# Fitting a nanobody to a helix-and-loop surface of Rrp6

How does a binder grip a surface where greasy side chains sit among positive charges and an exposed loop? Hydrophobic groups gain from being buried, but charges and backbone polar groups need new partners when they lose their water. That is the problem posed by this site on Rrp6, the exosome complex exonuclease of *Schizosaccharomyces pombe*.

Target sequence: GREALMIYRALHDWRDSVARKEDESVRYVLPNRLLIAIAASKPVEAADVFSISKQLTPIARMYVEDIVKVVQEAEKLYNEQ

Starting nanobody: EVKLVESGGGLVQPGGSLRLSCAASGFTFDDYAMGWYRQTPGKQRDLVADIVSSGVTFYGDSVKGRFTISRDNTKNTVYLQMNSLKPEDTAVYYCAASMYFLGEDYDYWGQGTQVTVSS

The two are predicted to dock like this:
């Protein structure tokens, strides 16, 4: 839906910034398939992200709390429109 | 010594079904993402399906709705149920395994099993 698309775009931009910061490919930070699944699931805590995939890279694990924050901030912005 | 052994390939008529199996050994199966990929002559290897250890699945667009990937972590085996087979599904099918799920970039690959769909 539109909320999931808004979350997807926020995660996409966040992933670009982490990839640049860590000098890693965007796929290593978070592959598209997981990014889409996360946007649809709307995690509220790190455990929710791990329930989608336990095969997160070390970089994704390091930033798992950021993933949750990005989702929640995008949801908040969506609800304030 | 990681080992992935595919089975279940063969010749089938259009509209038919096949079930592929991949027996895995040499690693902690529950820690690995698994996938099925296929390659036709003269073309690049295509995603058929991925499954992560939690059971979440991803499918290639051309097989969605017709193929089902599943895994049995107690038997260290991943399966591909292929229904409504079409001639364009003809390919060598490869089992793949990786500790990190990155899509097409898998660490270990099987030898492949031929699937031929022809009348």
């Amino acid at each position: 839906g539109r909320e999931a698309l808004m979350i997807y775009r926020a995660l996409h931009d966040w992933r670009d910034s982490v990839a640049r910061k860590e000098d890693e490919s965007v796929r290593y930070v978070l592959p598209n398939r997981l990014l889409i699944a996360i946007a649809a699931s709307k995690p509220v805590e790190a455990a929710d992200v791990f329930s989608i995939s336990k095969q997160l890279t070390p970089i994704a694990r390091m930033y798992v709390e950021d993933i949750v924050k990005v989702v929640q901030e995008a949801e908040k912005l969506y609800n304030e429109q | 010594e990681v080992k992935l052994v595919e089975s279940g390939g063969g010749l089938v008529q259009p509209g038919g079904s096949l079930r592929l199996s991949c027996a895995a050994s040499g690693f902690t199966f529950d820690d690995y993402a698994m996938g099925w990929y296929r390659q036709t002559p003269g073309k690049q290897r295509d995603l058929v399906a991925d499954i992560v250890s939690s059971g979440v699945t991803f499918y290639g667009d051309s097989v969605k709705g017709r193929f089902t990937i599943s895994r049995d972590n107690t038997k260290n085996t991943v399966y591909l149920q292929m229904n409504s087979l079409k001639p364009e599904d003809t390919a060598v099918y490869y089992c793949a395994a990786s500790m990190y799920f990155l899509g097409e970039d898998y660490d270990y690959w099987g030898q492949g099993t031929q699937v031929t769909v022809s009348s």

Every structure here, and every gain or loss in binding, is a computational estimate rather than a measurement. Each variant is compared with the parent sequence, meaning the best design so far. Residues are numbered sequentially along each chain, not by an antibody scheme.

## 1. Val52Asp

Val52 lies in CDR2, the nanobody's second binding loop, and its contacts are unknown because the starting design cannot be placed reliably on the target. With aspartate here, computed binding goes down.

The variant has no dependable placement either. A charge may be costly to bury at this position, but there are no contacts to confirm that.

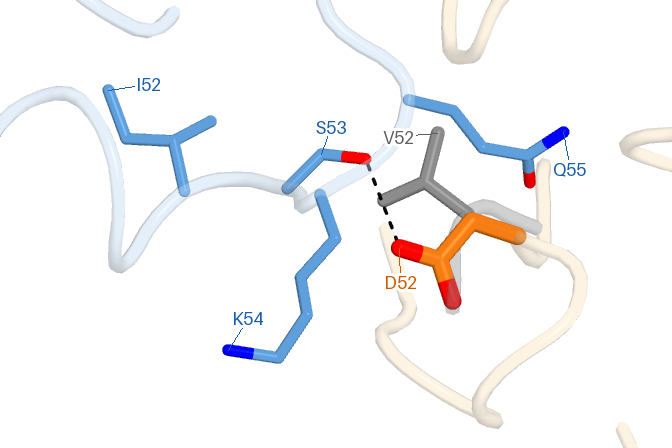
Val52Asp near target Ile52, Ser53, Lys54 and Gln55, with the old side chain in gray, the new one in orange and target residues in blue. Throughout, dashed lines are the polar contacts of just the one model drawn; only those that persist from model to model count as bonds in the text.

## 2. Phe101Leu

This mutation trades an aromatic ring in CDR3, also without assignable contacts, for a smaller aliphatic group. The variant underperforms in silico, so the starting design remains the parent sequence.

Its orientation is still uncertain, leaving the drop without a structural explanation.

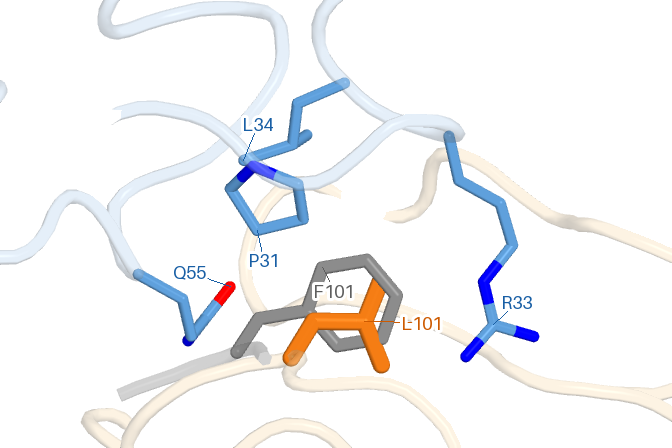
Phe101Leu with target Pro31, Arg33, Leu34 and Gln55.

## 3. Val52Thr

Back at the nanobody's Val52, whose partners are unresolved, threonine replaces one methyl group with a hydroxyl. The mutation is predicted to be helpful and is carried forward.

The nanobody now adopts a credible position, with its Thr52 hydrogen bonding to the backbone of target Ile52 and resting against target Ser53. Threonine probably suits the spot because it keeps valine's compact branched shape and adds a polar group without aspartate's charge.

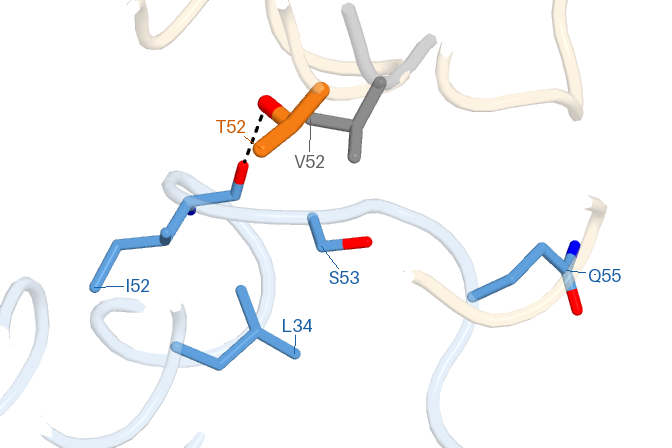
Val52Thr beside target Leu34, Ile52, Ser53 and Gln55.

## 4. Leu102Tyr

Leu102 in CDR3 only grazes target Pro31. With tyrosine in its place, the nanobody is predicted to bind much more weakly.

The complex loses its well-defined arrangement, so contacts cannot tell us whether the ring's shape or its hydroxyl is responsible.

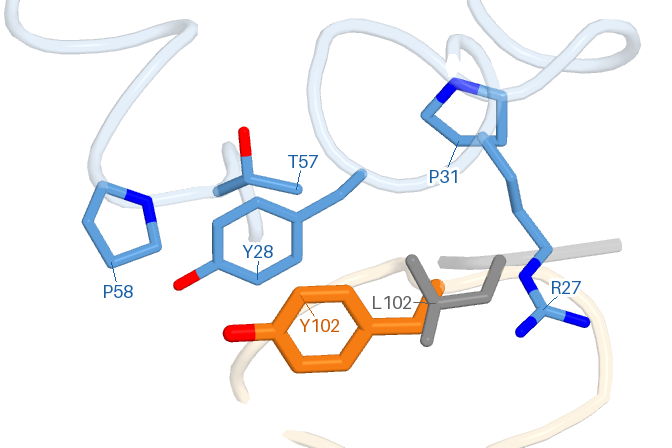
Leu102Tyr with target Arg27, Tyr28, Pro31, Thr57 and Pro58.

## 5. Phe101Ile

The neighboring Phe101, which also brushes target Pro31, becomes isoleucine. Computed binding falls steeply.

No trustworthy contacts emerge. Since leucine also lost ground here, the position may need a flat aromatic ring more than hydrophobicity alone.

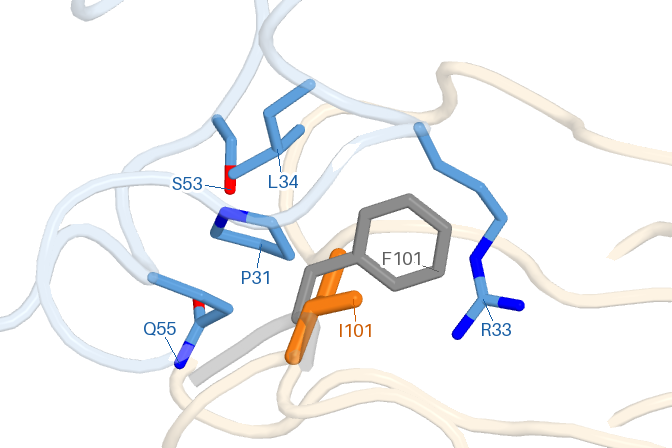
Phe101Ile with target Pro31, Arg33, Leu34, Ser53 and Gln55.

## 6. Leu102Trp

Leu102, with its glancing contact to target Pro31, now becomes tryptophan. This variant outperforms by a wide margin in silico and becomes the parent sequence.

Trp102 lies against target Arg33, Leu34 and Ile52. Elsewhere, the nanobody's Ser54 gains contact with target Ser51 and a hydrogen bond to the target's Ser53 backbone, and its Tyr100 meets target Gln55, although its Phe58 leaves target Arg33. The broad indole plausibly spans this helical patch in a way that neither leucine nor tyrosine's single ring can.

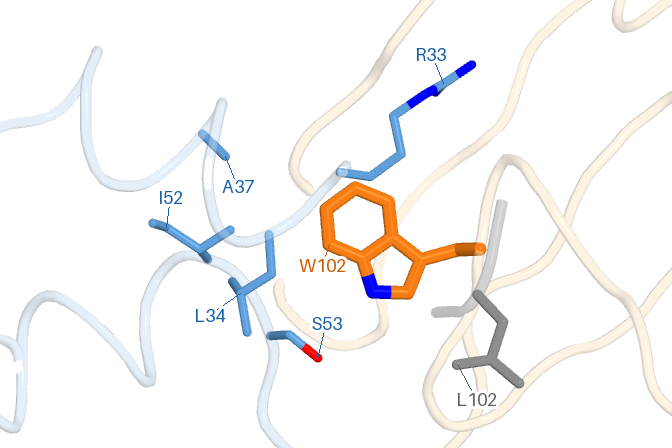
Leu102Trp, with the old binder laid onto the new pose, near target Arg33, Leu34, Ala37, Ile52 and Ser53.

## 7. Ser54Glu

Ser54 in CDR2 hydrogen bonds to the target backbone at Phe50, Ser53 and Lys54, and sits against target Ser51, Ile52 and Ser53. Changing it to glutamate is predicted to be harmful.

Glu54 still lies along this stretch, but of those hydrogen bonds it keeps only the one to Lys54. The nanobody shifts, rearranging its contacts with target Gln55 and losing the bond from its own Ser53 to the target's Lys54 backbone. A long, charged side chain probably fits poorly where the chains run so close.

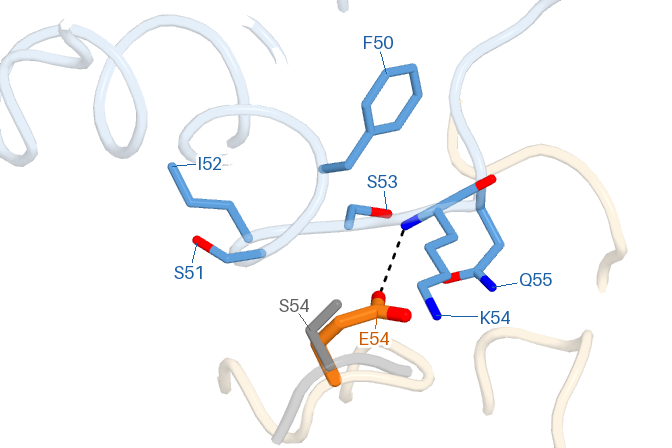
Ser54Glu alongside the target stretch from Phe50 to Gln55.

## 8. Glu104Asp

Glu104 in CDR3 leans on target Arg33 and hydrogen bonds to its backbone. Aspartate keeps the charge on a side chain one carbon shorter, and computed binding goes down sharply.

Asp104 forms a salt bridge with target Arg27 instead. Nanobody Tyr37 and Leu47 pick up target Arg33, while Asp31 in CDR1 loses its hold on target Gln55. Glutamate's reach may let these contacts coexist more comfortably, though the mixed changes do not fully explain so large a drop.

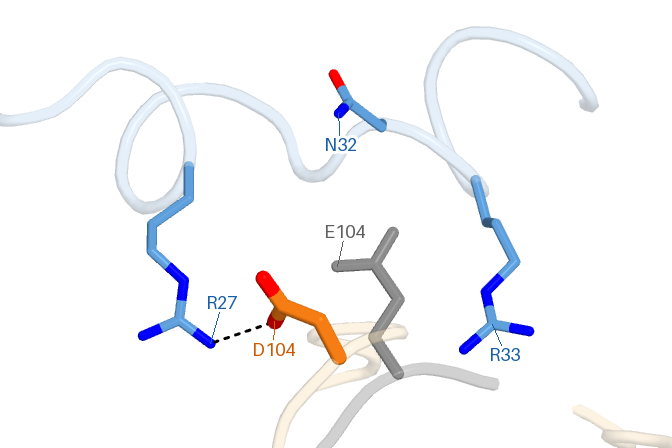
Glu104Asp near target Arg27, Asn32 and Arg33.

## 9. Tyr100Leu

Tyr100 in CDR3 lies across target loop residues Gln55, Leu56 and Thr57. The leucine variant is predicted to bind far more weakly.

It cannot be positioned with confidence. A reasonable inference is that leucine lacks the broad, flat face needed to cover this loop.

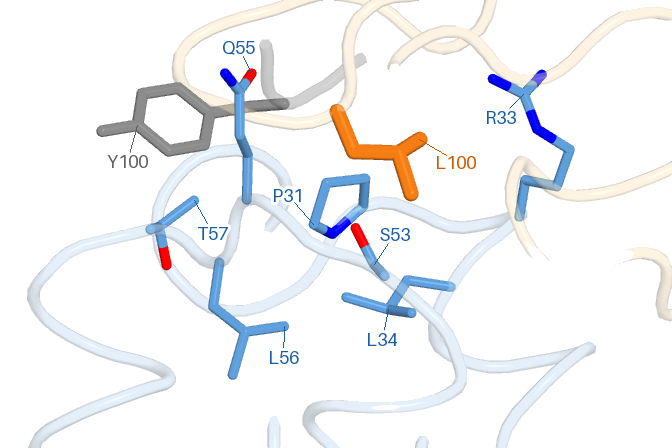
Tyr100Leu with nearby target residues, including Gln55, Leu56 and Thr57.

## 10. Ser53Gln

The nanobody's Ser53, in CDR2, touches target Lys54 and hydrogen bonds to its backbone. Lengthening it to glutamine is predicted to be very harmful.

Gln53 contacts target Lys54 and Gln55, but its hydrogen bond goes to target Ser53. Next door, nanobody Ser54 loses its packing against target Ser51 and Ile52. The longer side chain seems to loosen CDR2's fit, and new contacts from the nanobody's Phe58, Phe101 and Glu104 do not compensate.

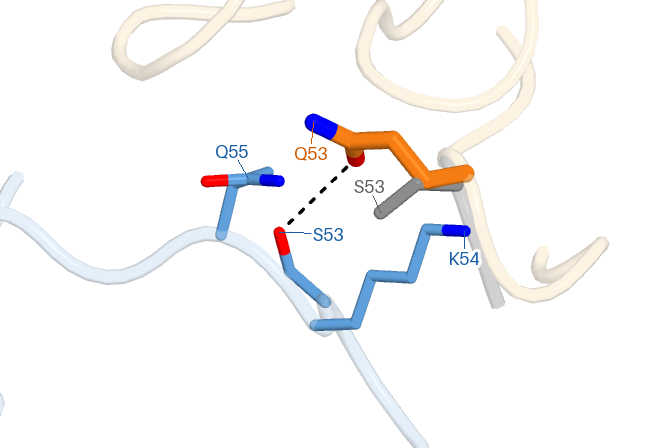
Ser53Gln facing target Ser53, Lys54 and Gln55.

## 11. Gly103Asn

Gly103 in CDR3 hydrogen bonds to target Arg33 through its own backbone. With asparagine here, the variant underperforms badly in silico.

No reliable binding geometry remains. The loop may depend on glycine's flexibility or small size to turn beside Trp102.

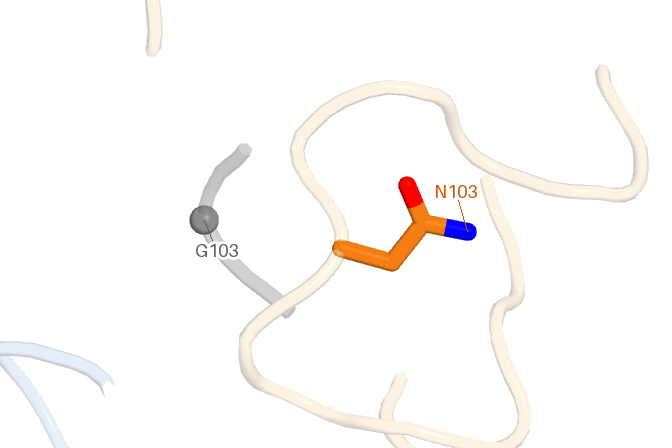
Gly103Asn, with the old binder laid onto the new pose and no target residue close enough to be drawn.

## 12. Ser54Gly

Glycine removes the side chain of nanobody Ser54, a residue that nestles against the target from Phe50 to Lys54 and hydrogen bonds to its backbone. The variant is predicted to bind more tightly and takes over as the parent sequence.

Gly54 makes a backbone-to-backbone hydrogen bond with target Ile52, which nanobody Thr52 now also presses against. The nanobody's Phe58 returns to target Arg33, while its Glu104 leaves Arg33 for a salt bridge with target Arg27. Glycine ranks above serine and serine above glutamate, suggesting that close approach matters more here than side-chain bonding.

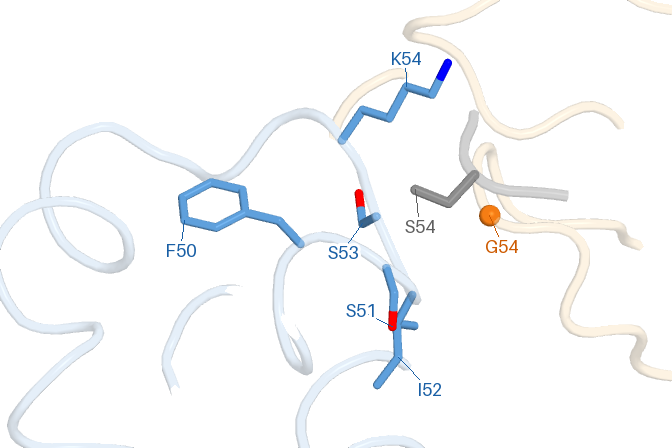
Ser54Gly alongside target Phe50, Ser51, Ile52, Ser53 and Lys54.

## 13. Thr52Leu

The nanobody's Thr52, which both touches target Ile52 and hydrogen bonds to its backbone, becomes leucine. Computed binding drops a long way.

Leu52 makes only faint contact with Ile52, and the nanobody's Phe58 and Glu104 lose their links to target Arg33 and Arg27, respectively. Taken with valine and aspartate, this suggests a preference for a small, neutral side chain that can hydrogen bond.

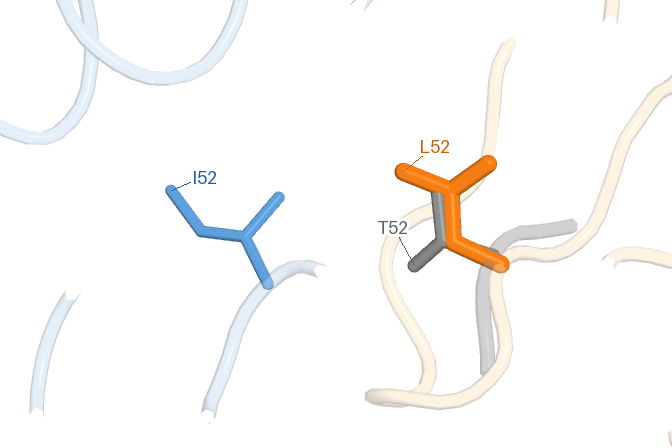
Thr52Leu next to target Ile52.

## 14. Tyr100Lys

The nanobody's Tyr100 still covers target Gln55, Leu56 and Thr57. Replacing it with lysine is predicted to be strongly harmful, so the parent sequence stands.

As with leucine, the placement becomes uncertain. Loss of the ring is the likely common cause, and a positive charge may be an added burden near a basic surface.

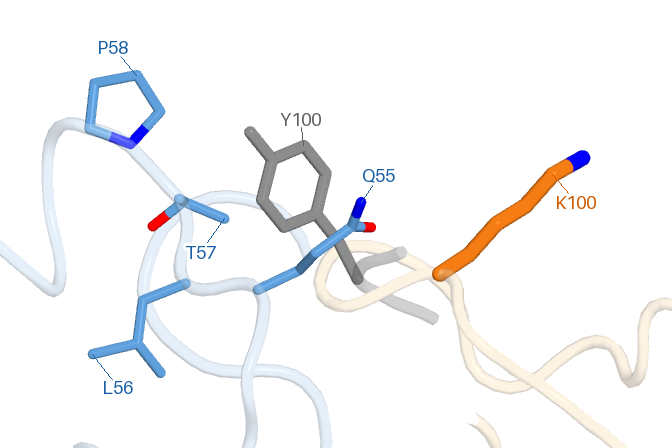
Tyr100Lys with target Gln55, Leu56, Thr57 and Pro58.

## The resulting design

The best of the series is variant 12, which carries Val52Thr, Ser54Gly and Leu102Trp. It far outperforms the starting nanobody in silico, and its interface is predicted with moderate confidence.

Final sequence: EVKLVESGGGLVQPGGSLRLSCAASGFTFDDYAMGWYRQTPGKQRDLVADITSGGVTFYGDSVKGRFTISRDNTKNTVYLQMNSLKPEDTAVYYCAASMYFWGEDYDYWGQGTQVTVSS

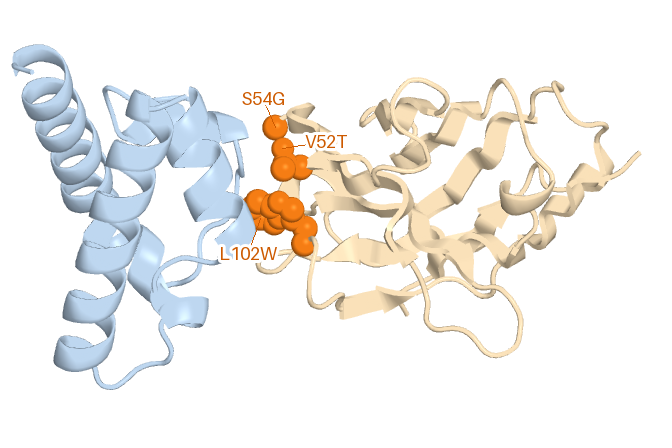
The whole final complex, with the target in pale blue, the nanobody in pale orange and the side chains that differ from the start as orange spheres.

## What this target wants from a binder

In CDR2, the predictions favor small residues that can hydrogen bond to the target's backbone. Thr52 and Gly54 engage target Ile52, and the nanobody's Ser53 engages target Lys54.

In CDR3, they favor aromatic rings followed by a flexible Gly103. Tyr100 covers the target loop from Gln55 to Thr57, Phe101 meets target Arg27, Pro31 and Thr57, and Trp102 rests on target Arg33, Leu34 and Ser53.

Acidic residues answer the target's arginines in the model: Glu104 and Asp105 pair with target Arg27, and Asp50 with target Arg33. Of these only position 104 is varied, and there glutamate is preferred to aspartate.

The predictions argue against longer side chains at nanobody positions 53 and 54, an acidic or purely hydrophobic residue at 52, losing the rings at 100 and 101, leucine or tyrosine at 102, and asparagine at 103. They favor a binder that is compact where backbones meet and broad where side chains pack.